# Mutating a nanobody against a Hyphomicrobiales short subunit dehydrogenase

The target was a short subunit dehydrogenase from Hyphomicrobiales, possibly just one domain of it. The site was a largely helical surface, with neighboring strand and loop residues.

Target sequence: MIKDKVIIITGASSGIGEATAKQLASKGGKVVLGARRIDKLKQISEDIVAAGGQAVYQELDVTNPAHSKAIAALAQESFGRVDAIFLMPASCRHRRFRPLR

Starting nanobody (VHH, 122 residues): QVQLQESGGGLVQAGGSLRLSCAVSGSSLDFDVVGWYRQAPGKQREFVASIIDDSITRYRDSVKGRFTISRDNAKNTVYLQMNSLKPEDTAVYYCNARDIGLEDLNRKEDYWGQGTQVTVSS

Numbering is sequential along each chain, without an antibody scheme. The site centered on target residues A66 to S78. All structures were computed, so every binding effect is a prediction rather than a measurement.

## D32→V + R58→I

The first candidate, D32→V + R58→I, was predicted to weaken binding greatly. Originally, CDR1's D32 formed a salt bridge with target K69, while CDR2's R58 paired with target E77, hydrogen-bonded to target Q58 and lay against target L74. With both charges removed, no reliable binding arrangement emerged, and the mutations' effects could not be separated.

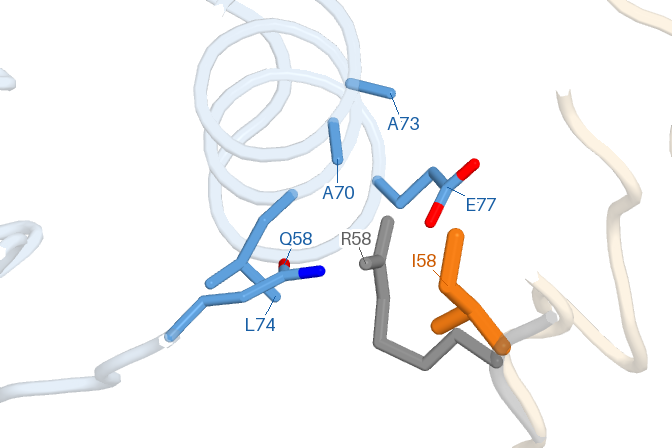
R58→I overlaid on the earlier pose, with the old side chain gray, the new one orange, and target residues including Q58, L74 and E77 blue. The close-ups each come from a single predicted structure, whose polar contacts are dashed; the text counts only contacts that most of the models share.

## R58→E

With R58→E alone, predicted affinity decreased sharply from the starting design. The nanobody could not be placed with confidence. An acid where arginine had paired with target E77 probably turned attraction into repulsion.

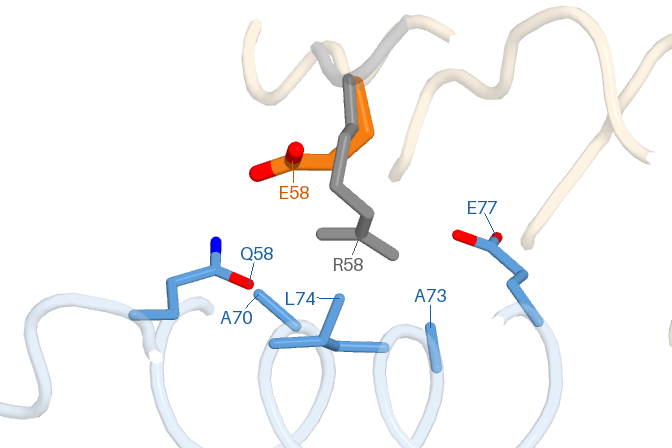
R58→E overlaid on the earlier pose, near target Q58, L74 and E77.

## D53→H + R58→Y

Combining D53→H + R58→Y gave a large predicted loss. These CDR2 residues had formed salt bridges with target K69 and E77, respectively. Neither replacement offered the same charge, a plausible cause, though the complex was too uncertain to show new contacts.

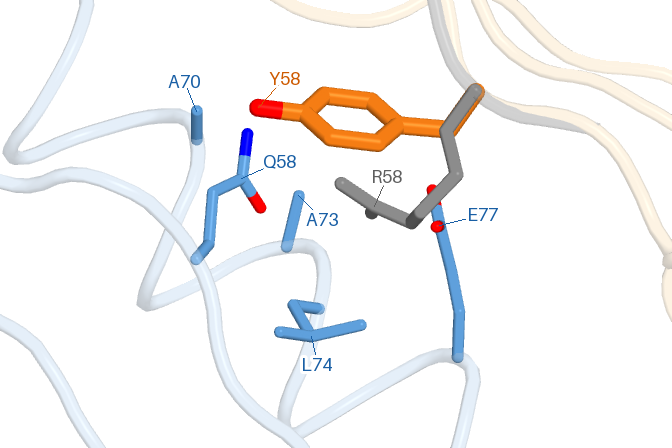
R58→Y superimposed on the earlier pose, beside target Q58, L74 and E77.

## I56→T + R98→P

The pair I56→T + R98→P was expected to hurt badly. CDR2's I56 had rested against target A66, H67 and A70, and CDR3's R98 had hydrogen-bonded to target Q76 and paired with target E77. No dependable pose remained. Threonine offers less nonpolar surface, and proline removes the charge while constraining the backbone, so either could have contributed.

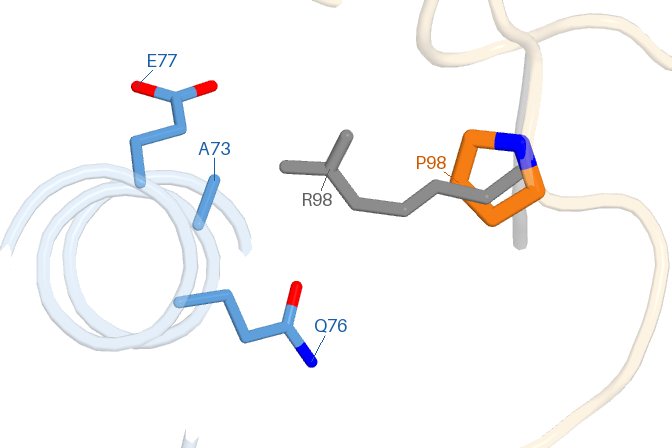
R98→P placed on the earlier pose, with target A73, Q76 and E77.

## I52→V

Predicted affinity increased with I52→V, which replaced the start as the best design so far. Valine, one carbon smaller, kept this CDR2 position's contacts with target K69 and A70. It may have fitted more comfortably against the helix, but the contacts alone did not explain the gain.

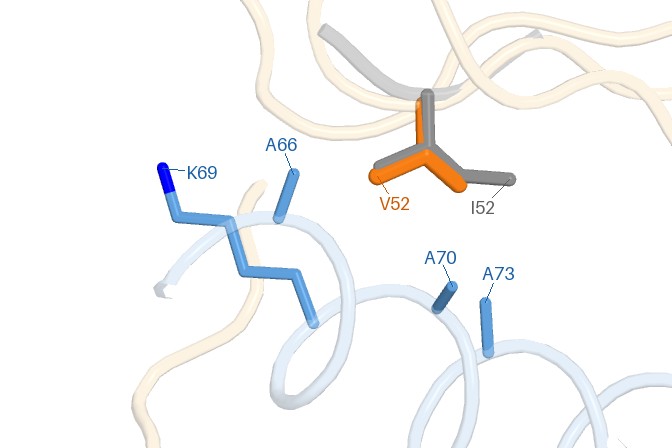
I52→V beside target A66, K69, A70 and A73.

## I56→Y

On that new background, I56→Y made the modelled interaction much weaker. Tyrosine kept target A70 and reached target Q58 but gave up A66 and H67, and binder D53 stopped packing against target K69. The ring probably fitted poorly where a compact, branched side chain had sat.

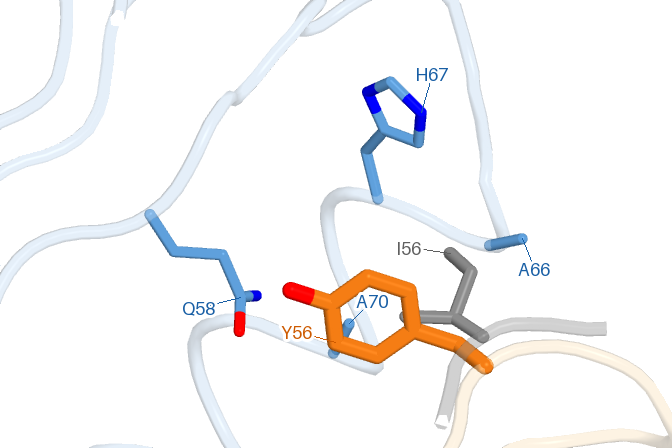
I56→Y with target Q58, A66, H67 and A70.

## D53→E + I56→T

The candidate D53→E + I56→T was predicted to weaken binding. Glutamate preserved the salt bridge to target K69, whereas threonine held target A70 but lost A66 and H67. Reduced packing at position 56 seemed the likelier cause, although neither mutation was tested alone.

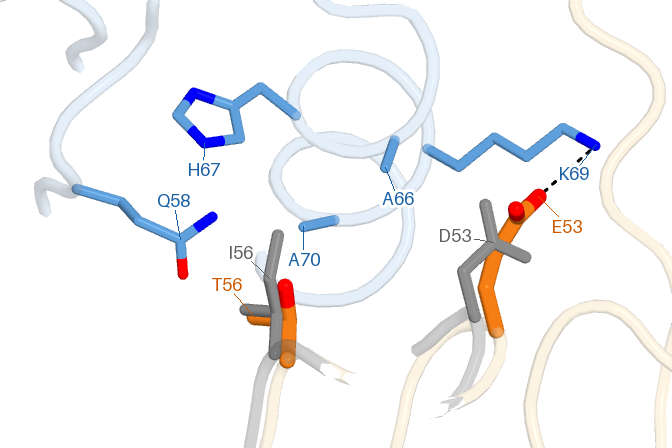
D53→E + I56→T near target A66, H67, K69 and A70.

## R107→S + D110→E

In CDR3, R107→S + D110→E brought a predicted gain, and both mutations were carried forward with V52. Arginine had made no lasting target contact, but serine hydrogen-bonded to target Q76. Binder D53 also gained packing on target A66. Position 110 had no stable contact either way. The new hydrogen bond may have helped, but the gain belonged to the pair.

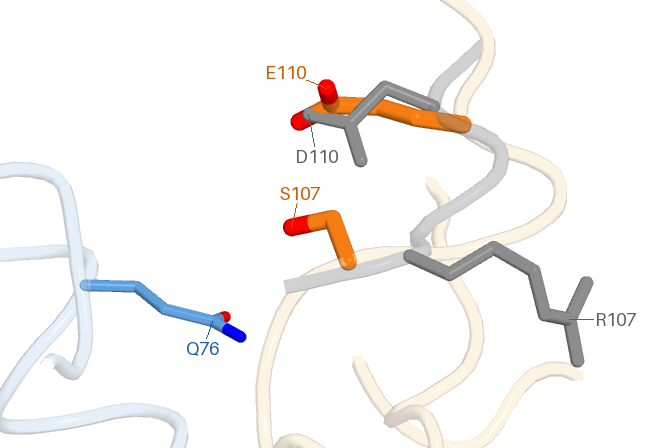
R107→S + D110→E and target Q76, with the old binder overlaid on the new pose.

## R98→P + I100→V

Predicted affinity fell steeply with R98→P + I100→V. Proline lost arginine's links to target Q76 and E77, while valine kept CDR3's contact with target A72. The nanobody shifted: its L102 gained packing, but its D53 lost packing and its L105 lost a backbone hydrogen bond to target Q76. The added nonpolar contact apparently could not compensate.

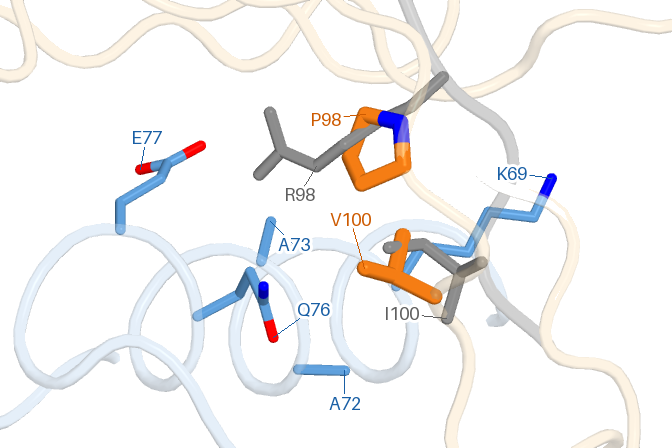
R98→P + I100→V beside target A72, Q76 and E77.

## R58→S

The single mutation R58→S was expected to hurt. Serine hydrogen-bonded to target Q58 but gave up the E77 salt bridge and L74 packing, and binder D53 lost packing on target K69. Arginine probably suited this spot by supplying both reach and positive charge.

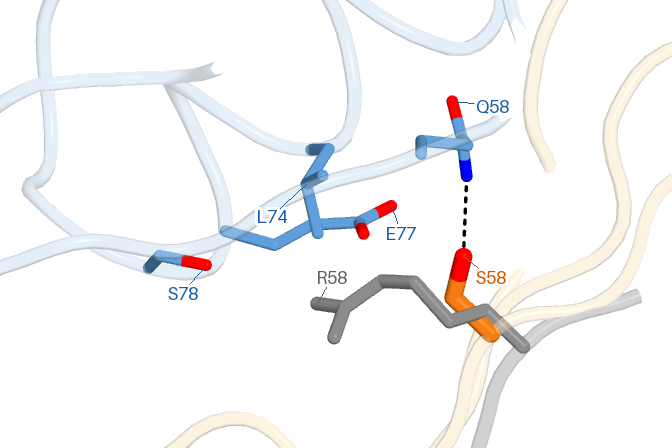
R58→S with target Q58, L74, E77 and S78.

## E103→T + S107→Y

The modelled interaction got weaker with E103→T + S107→Y. In CDR3, E103 had made a backbone hydrogen bond with the target's R98, and S107 had bonded to target Q76. Both replacements only grazed those partners, so either lost bond could have mattered.

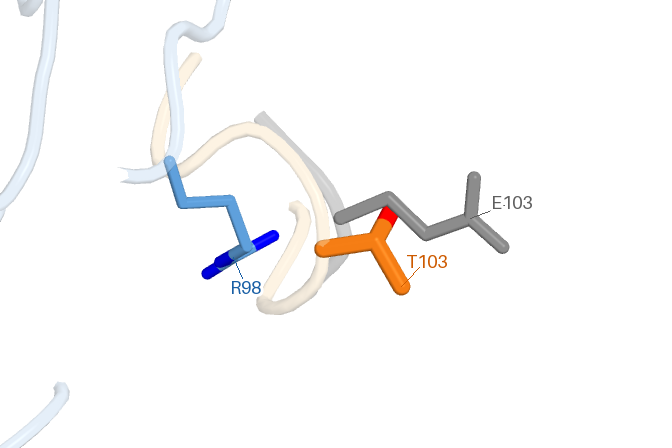
E103→T near the target's R98.

## I56→K + D104→M

A large predicted loss followed I56→K + D104→M. Like tyrosine, lysine contacted target Q58 and A70 while abandoning A66 and H67. CDR3's D104 had only brushed the target, and methionine found no lasting partner. Binder I100 and L102 gained packing, but D53 lost some, and binder R98 lost its salt bridge to target E77. The disruption thus appeared to spread beyond the mutated positions.

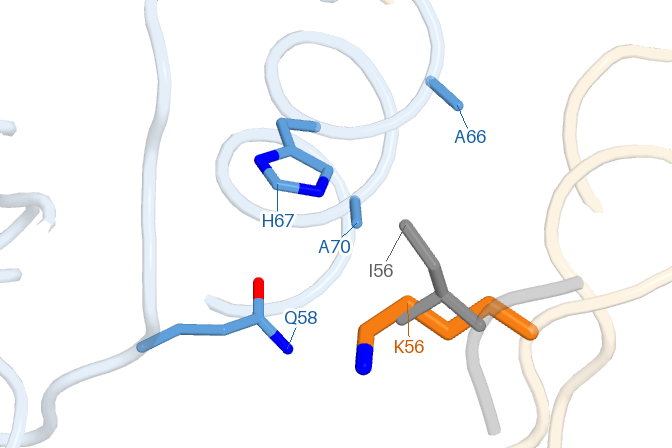
I56→K beside target Q58, A66, H67 and A70.

## R98→S + I100→Y

Together, R98→S + I100→Y were predicted to weaken binding substantially. Serine made no stable contact, while tyrosine extended the packing from target A72 to A73 and Q76. Binder L102 gained contacts too, but L105 lost its backbone bond to target Q76. Again, extra packing seemed a poor substitute for arginine's polar interactions.

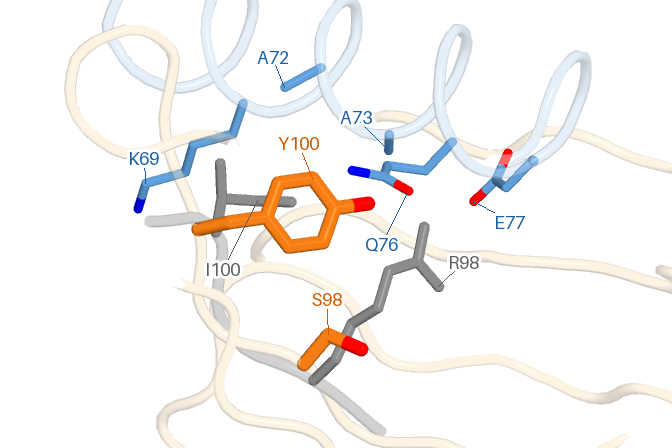
R98→S + I100→Y with target A72, A73, Q76 and E77.

## R98→Y

On its own, R98→Y decreased predicted affinity. Tyrosine merely skimmed target A73 and Q76, losing the hydrogen bond and salt bridge. Binder K108 picked up a bond to target Q76 and binder R58 packed against target E77, apparently without making up the difference.

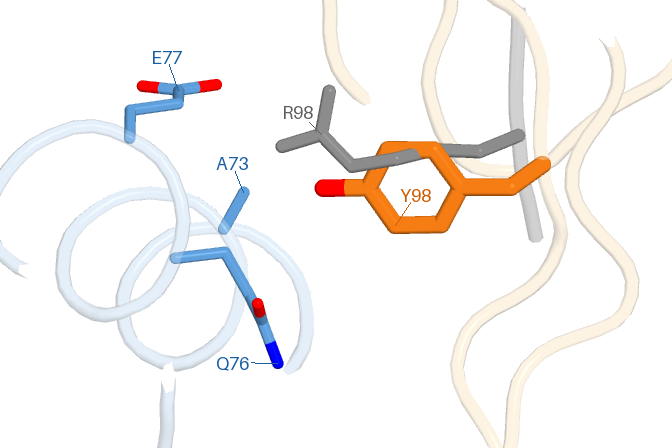
R98→Y near target A73, Q76 and E77.

## V52→I

The reversion V52→I made the modelled interaction far weaker. Isoleucine kept target K69 and A70 and added A73, while binder R58 gained a hydrogen bond to target Q58. Those contacts did not explain the loss. Crowding was one possibility, and both directions of the swap favored valine.

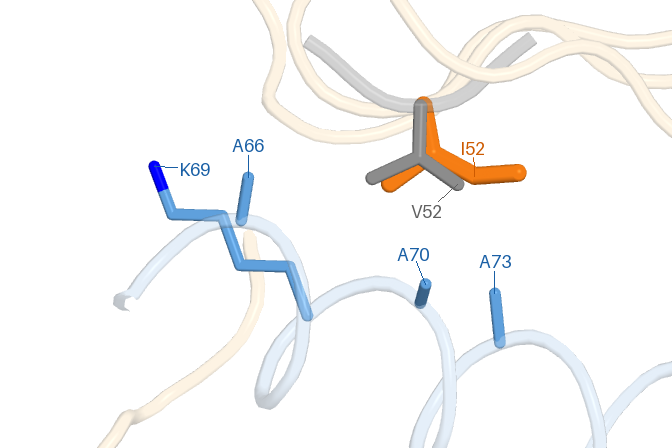
V52→I with target A66, K69, A70 and A73.

## I100→L + L105→V

The CDR3 pair I100→L + L105→V produced a predicted loss. The new leucine touched target A73 as well as A72. Valine retained target A72, V82 and the backbone bond to Q76 but no longer reached target L100, and binder D53 lost target A66. No single change clearly accounted for the result.

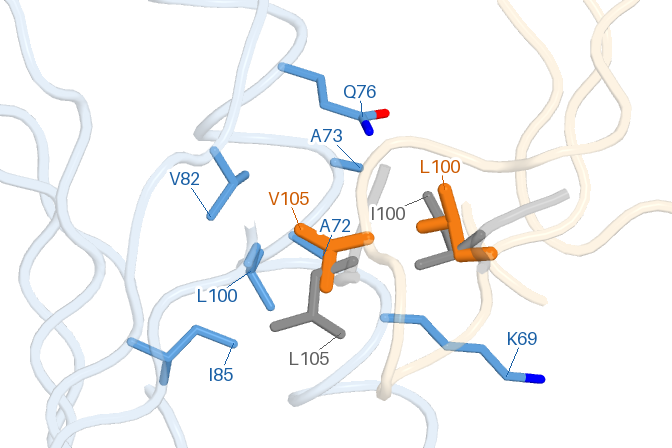
I100→L + L105→V among target A72, A73, Q76, V82 and L100.

## G101→D + L105→G

The candidate G101→D + L105→G was predicted to strengthen binding and became the best design so far. Position 101 in CDR3 had no persistent contact before or after. Glycine at 105 shed the packing against target A72, V82 and L100 but kept the backbone bond to Q76, while binder L102 gained contact with target S68. Glycine may have let the loop settle differently, or aspartate may have acted indirectly; the contacts did not resolve this.

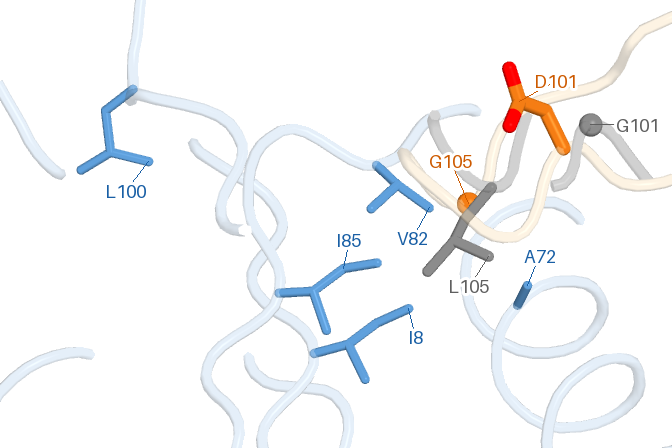
G101→D + L105→G with target I8, A72, V82, I85 and L100.

## The resulting design and what the target favors

The overall best design carried I52→V + G101→D + L105→G + R107→S + D110→E, with a large predicted gain over the start and a confidently modelled interface.

Final sequence: QVQLQESGGGLVQAGGSLRLSCAVSGSSLDFDVVGWYRQAPGKQREFVASIVDDSITRYRDSVKGRFTISRDNAKNTVYLQMNSLKPEDTAVYYCNARDIDLEDGNSKEEYWGQGTQVTVSS

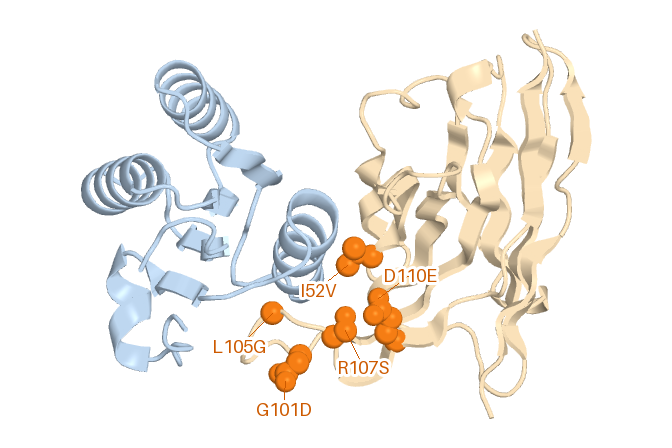
The final complex, with the target pale blue, the binder pale orange and side chains that differ from the start as orange spheres.

The predictions favored matching the helix's charges: binder acids D32 and D53 against target K69, and binder arginines R58 and R98 against target E77, which binder F47 and S50 also contacted. Compact hydrophobic side chains suited the surface between them, with valine at binder position 52 and isoleucine at 56. Binder I100 covered target A72, though it was never varied alone.

Further along CDR3, L102 packed against target S68 and K69, E103 formed a salt bridge with the target's R98, and N106 bonded to the backbone of target V82. Position 105 could do without a side chain while keeping its backbone bond to target Q76. Binder S107's bond to Q76 was not among the final contacts, so its role remained uncertain.

The predictions argued against replacing either interface arginine, enlarging V52, or putting an aromatic, polar or charged residue at 56. Extra packing did not rescue any candidate that had lost a salt bridge to target E77.